Tuning a helical minibinder against a Kribbella VOC family protein

The surface this binder covers is a stretch of the target's beta strands and their adjoining loops. It offers aromatic and aliphatic side chains, several prolines, exposed backbone and scattered charges. The target is a VOC family protein from Kribbella, and the binder is a three-helix minibinder of 89 residues.

Target sequence: MEDPSKTTPRAASEDLGMGRIVHVEIVAEDHDRAAKFYREVFAWEVTPAPVPDGYLLAATGPGEGIDGAIMSSRYQSQPTIAWIEVDDLQATLEGARAAGGTPIGEIQDLPGVGRLSYLRDTEGVLVGLRQA

Starting binder: QKKKKKKKKKKKKIRKILKKFVEAFQEYLEVEEEIEENADEMSEEEYERKERRLEELLEERRKLWEKLEDDPEAYAYLGVAYRILKKKQ

Every structure here, and every verdict on binding, comes from computation and not from measurement. Each variant is made from the working design, the best one so far, and compared with it.

1. V22I lengthens a side chain in the binder's first helix, where valine rests against target L110 and P111. Predicted binding is weaker. Isoleucine only grazes those residues and target V113, and binder L18 loses its contact with target Q108. The extra carbon probably disturbs a close fit, and valine stays.

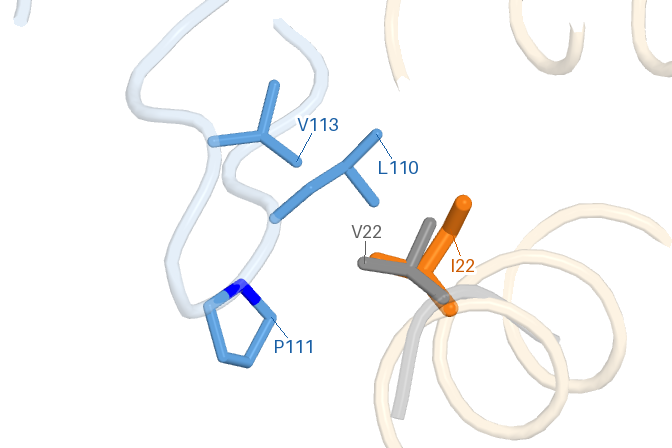
V22I beside target L110, P111 and V113, with the old side chain in gray, the new one in orange and target residues in blue. The close-ups each come from a single predicted structure, whose polar contacts are dashed; the text goes by what most predictions agree on, which may be fewer bonds.

2. R15K and K88Q are made together. R15, in the first helix, forms a salt bridge with target E106. K88, at the end of the third, hydrogen-bonds to the backbone of target G112 but lies near the positive target R130. The variant comes out ahead in the prediction and becomes the working design. K15 keeps the salt bridge, lies against target E106 and Q108, and hydrogen-bonds to the backbone of target I107. Q88 keeps its hydrogen bond without the like charge. Either swap could account for the gain.

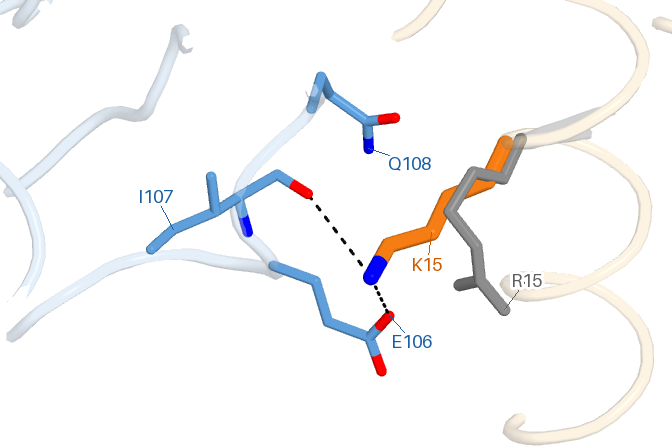
R15K with target E106, I107 and Q108.

3. A81L enlarges a third-helix alanine that sits against target V113. The modelled interface deteriorates sharply. Leucine reaches target L110 and L116 as well, but binder V22 and E23 lose target P111, and binder R61 no longer lies against target P50. The bulk seems to shift the binder at the expense of contacts elsewhere, so alanine is kept.

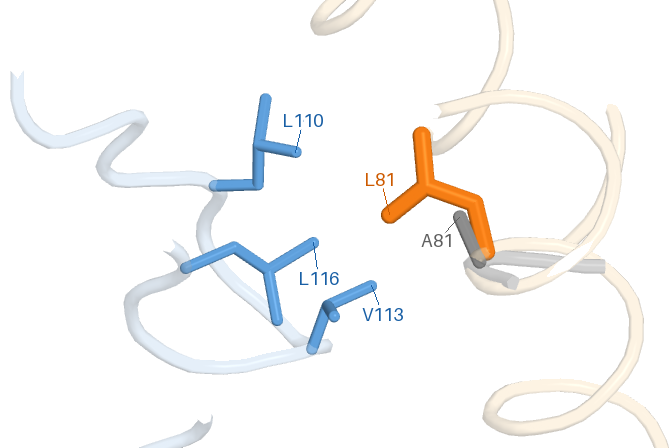
A81L among target L110, V113 and L116.

4. L78F and K86I both alter the third helix, where L78 brushes target V51 and K86 brushes target L57. This variant scores far below the working design and is dropped. F78 settles against target V51 and P52, while I86 finds no lasting partner. Binder V22 and E23 again lose target P111, and binder K87 loses a salt bridge with target D67. Crowding by the ring is plausible, but the two swaps cannot be judged separately.

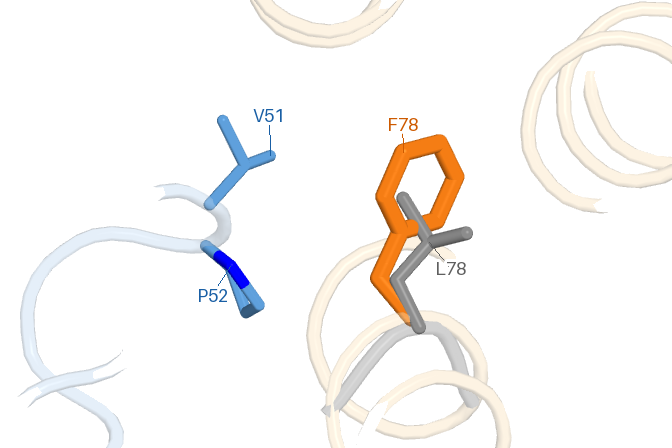
L78F next to target V51 and P52.

5. E23N replaces a first-helix glutamate that leans on target P111 with a shorter, neutral residue. Predicted binding is essentially unchanged. Asparagine touches the same proline, which suggests that the negative charge matters little here. The working design keeps E23.

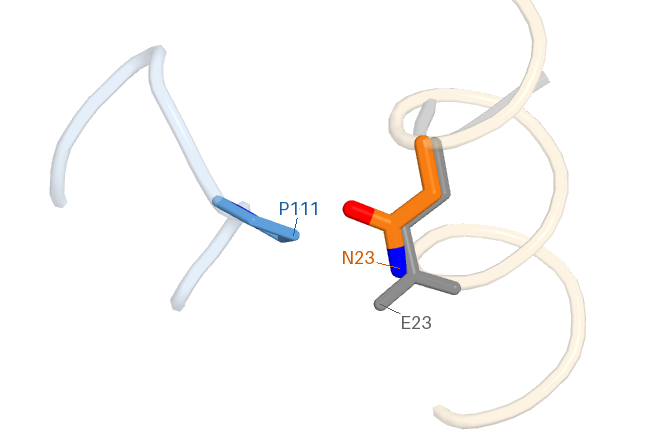
E23N beside target P111.

6. L18Y puts an aromatic ring in the first helix, where leucine contacts target Q108. By the model, the variant is much less likely to bind. Tyrosine lies against target L110 instead, and the distant salt bridge between binder D70 and target R74 disappears, although the third helix gains some contacts. The ring may be too large for the space leucine fills, and the swap is discarded.

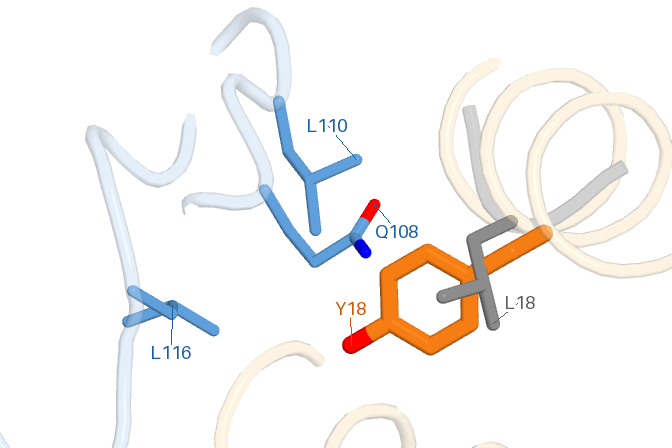
L18Y with target Q108, L110 and L116.

7. Q88I makes the end of the third helix more hydrophobic, replacing the glutamine that hydrogen-bonds to the backbone of target G112. The variant falls behind in the prediction. Isoleucine only skims target G112 and R130, and its side chain cannot form a hydrogen bond. That loss is the likely cost, and glutamine remains.

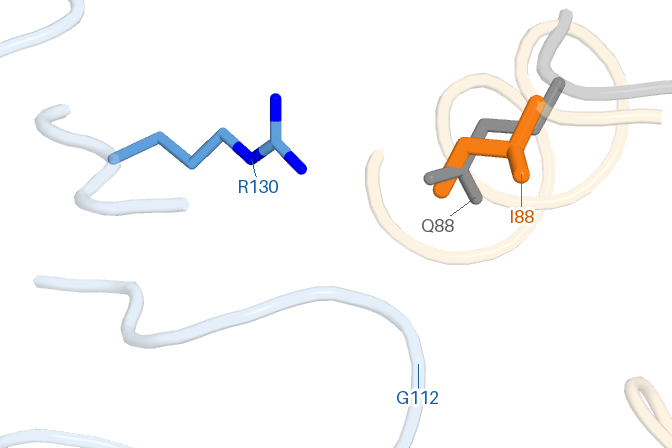
Q88I near target G112 and R130.

8. G79N adds a side chain to a third-helix glycine that makes only faint contact with target V51 and Y55. Predicted binding is far weaker. Asparagine presses against target Y55, while binder Y82 loses target A49 and L57, and binder R61 no longer rests on target P50. New hydrogen bonds elsewhere do not compensate. Glycine, which is retained, probably lets the helix lie close to the target.

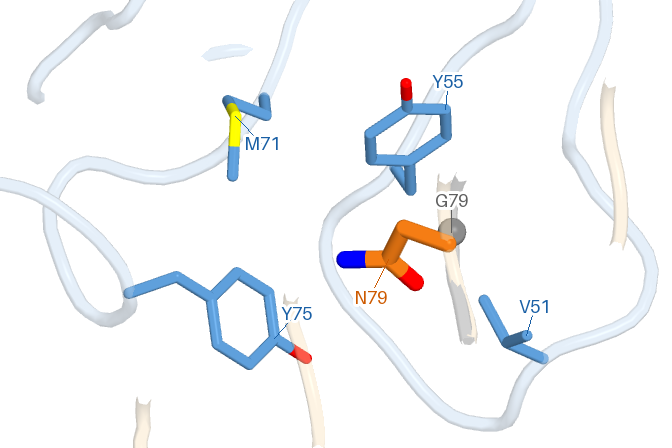
G79N with target V51, Y55, M71 and Y75.

9. A76G removes a methyl group from the third helix, where the alanine lightly touches target Q76 and Y118. The modelled interface improves, and this becomes the working design. Glycine itself has only glancing contact with target E25, W83 and Y118. Elsewhere, binder K11 gains a salt bridge with target E106, binder Q26 hydrogen-bonds to the backbone of target P111, and binder W65 meets target Y75. Glycine usually destabilizes a helix, but here the extra room may let the whole binder seat better.

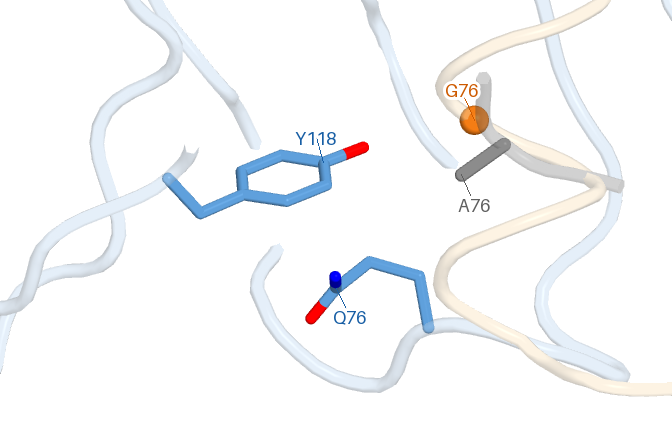
A76G near target Q76 and Y118.

10. Y75N shrinks the binder's Y75, early in the third helix. This tyrosine contacts target V51, Y55, M71 and Y75, and hydrogen-bonds to the backbone of target G54 and S72. The variant scores about level with the working design. Asparagine retains only the contacts with target Y55 and Y75, while the backbone of binder P72 gains a hydrogen bond to target Q76. The ring apparently contributes less than its contacts suggest, but with no gain the swap is not adopted.

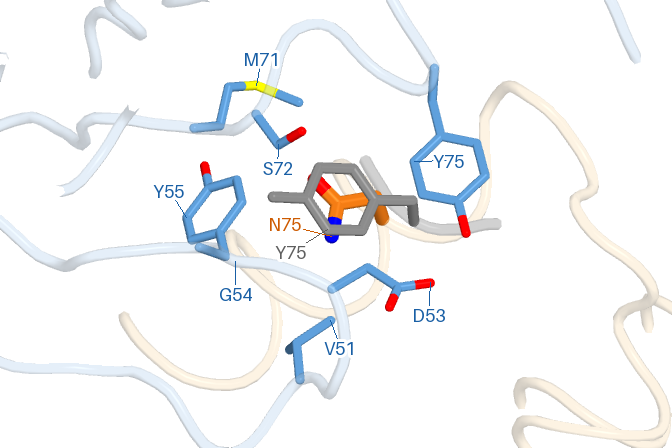
Binder Y75N with target V51, D53, G54, Y55, M71, S72 and Y75.

11. L18F returns to the first-helix leucine that lies against target Q108, this time with a ring lacking a hydroxyl. Predicted binding is weaker. Phenylalanine touches both target Q108 and L110, but binder K15, V22 and F25 stop resting against target E106, P111 and P50, respectively. As with tyrosine, the ring probably nudges the helix out of position, so leucine stays.

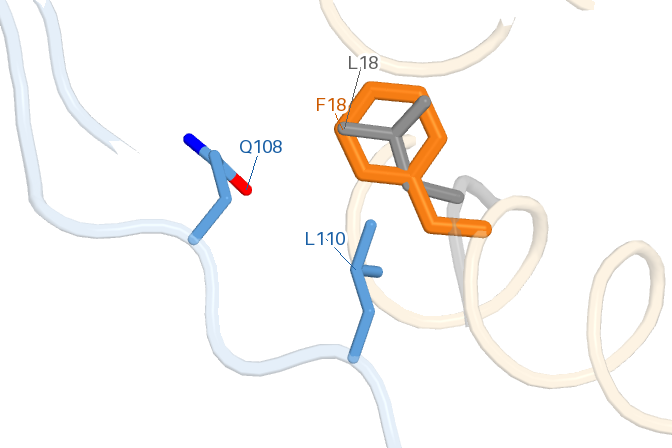
L18F beside target Q108 and L110.

12. R61L replaces a second-helix arginine that lies against target P50 and hydrogen-bonds to its backbone. The model rates this variant more likely to bind, and it is carried forward. Leucine contacts target V51, as binder F21 now does, and binder Y28 reaches target P50. Binder K15 also hydrogen-bonds to the backbone of target I107 again. This proline- and valine-rich loop seems to gain more from nonpolar neighbors than from the arginine's hydrogen bond.

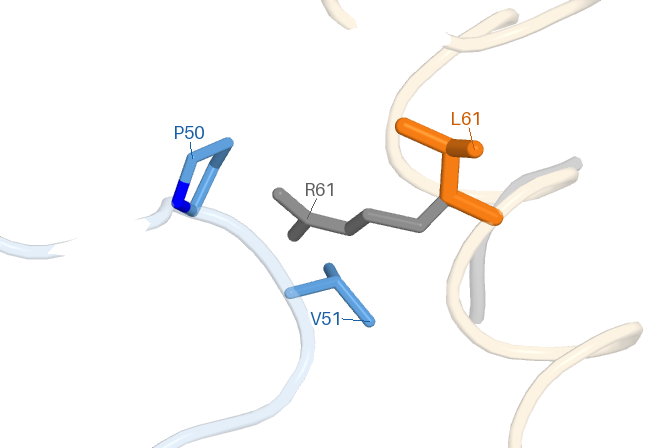
R61L at target P50 and V51.

13. Y75A cuts the binder's tyrosine back to a methyl group. In the working design it now contacts target P52, Y55, M71 and Y75, and hydrogen-bonds to the backbone of target D53, G54 and Y55. The prediction hardly moves. Of these partners alanine keeps only target Y75, and binder D70 loses its salt bridge with target R74. Binder P72 gains a backbone hydrogen bond to target Q76, which may partly compensate. The ring again looks dispensable, though the working design keeps it.

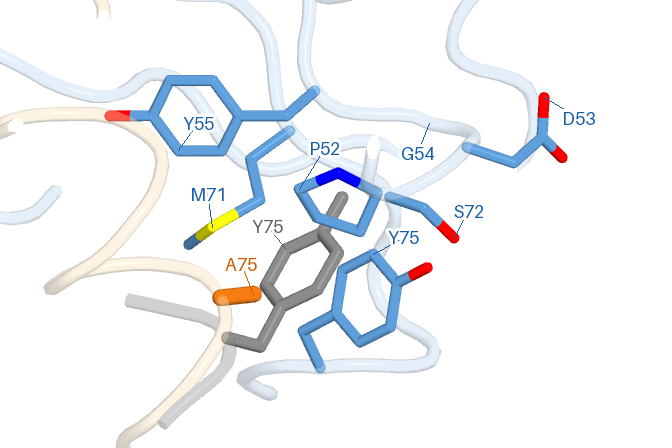
Binder Y75A with target P52, D53, G54, Y55, M71, S72 and Y75.

14. Y75D places a negative charge at the same binder position, where tyrosine touches the target's P52–Y55 segment, M71 and Y75. The modelled interface deteriorates, and the swap is rejected. Like alanine, aspartate contacts only target Y75. Binder L61 loses target V51, and binder Y82 loses a hydrogen bond to the backbone of target P48. Since neutral asparagine and alanine are tolerated, the charge is the likely problem, perhaps because it is partly buried or close to target D53.

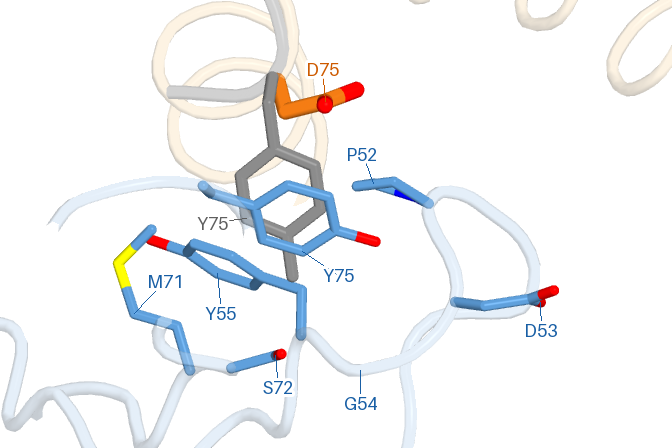
Binder Y75D with target P52, D53, G54, Y55, M71, S72 and Y75.

15. L18Q trades the first-helix leucine against target Q108 for a polar residue of similar size. This variant comes out behind in the prediction. Glutamine merely grazes target Q108 and L110, and binder K15 loses its hydrogen bond to the backbone of target I107. Together with the aromatic swaps, this suggests that the position needs both moderate size and nonpolar character. Leucine is kept.

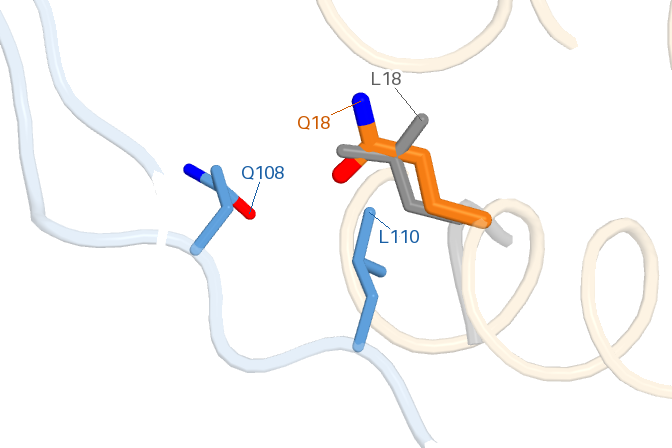
L18Q beside target Q108 and L110.

16. Y77I and V80F redistribute bulk along the third helix. Y77 lies against target W83, Q108, L116, S117 and Y118, and V80 against target W83 and L116. Predicted binding stays about the same. I77 gives up target W83 and S117, F80 adds target H23 and R130, and binder K15 loses its salt bridge with target E106. The swaps may offset each other, or each may be neutral. Neither is adopted.

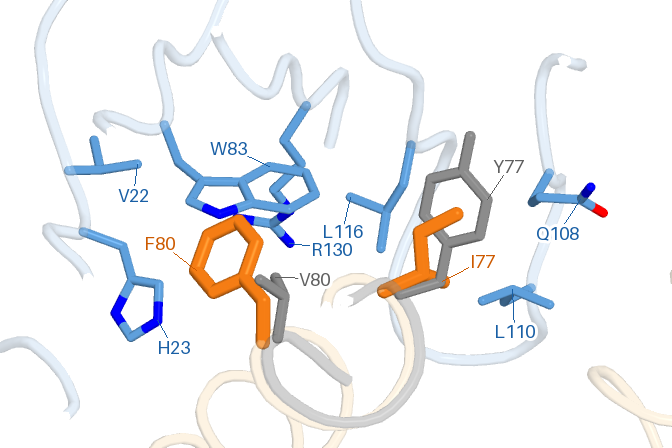
Y77I and V80F with target V22, H23, W83, Q108, L110, L116 and R130.

The best design overall is variant 12, which carries R15K, R61L, A76G and K88Q. It scores far above the starting binder, and its interface is predicted with confidence.

Final binder: QKKKKKKKKKKKKIKKILKKFVEAFQEYLEVEEEIEENADEMSEEEYERKERRLEELLEELRKLWEKLEDDPEAYGYLGVAYRILKKQQ

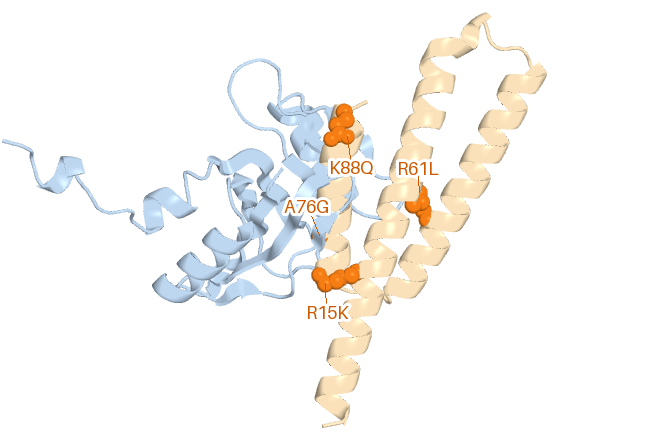
The final complex, with the target in pale blue, the binder in pale orange and the side chains that differ from the start as orange spheres.

Against this target, the predictions favor a third helix that lies close to the surface, with glycine at binder positions 76 and 79 and alanine at 81. Binder Y77 and V80 cover target W83 and L116, where an isoleucine and phenylalanine pair does about as well. Binder Y82, R83, I84 and L85 extend the modelled interface but remain untested.

On either side, the model prefers nonpolar side chains of modest size: binder L18 and V22 along the target's Q108–P111 stretch, and binder L61, joined by aromatic neighbors, at the target's P50–P52 loop. At the edges it favors the pairing of binder K15, opposite target E106, with neutral Q88, which hydrogen-bonds to the backbone of target G112. Binder positions 23 and 75 tolerate the neutral replacements tried.

The predictions argue against extra bulk at binder positions 18, 22, 76, 79 and 81, against L78F combined with K86I, and against glutamine at 18, aspartate at 75 or isoleucine at 88. A larger side chain can gain contacts of its own while the modelled interface as a whole gets worse.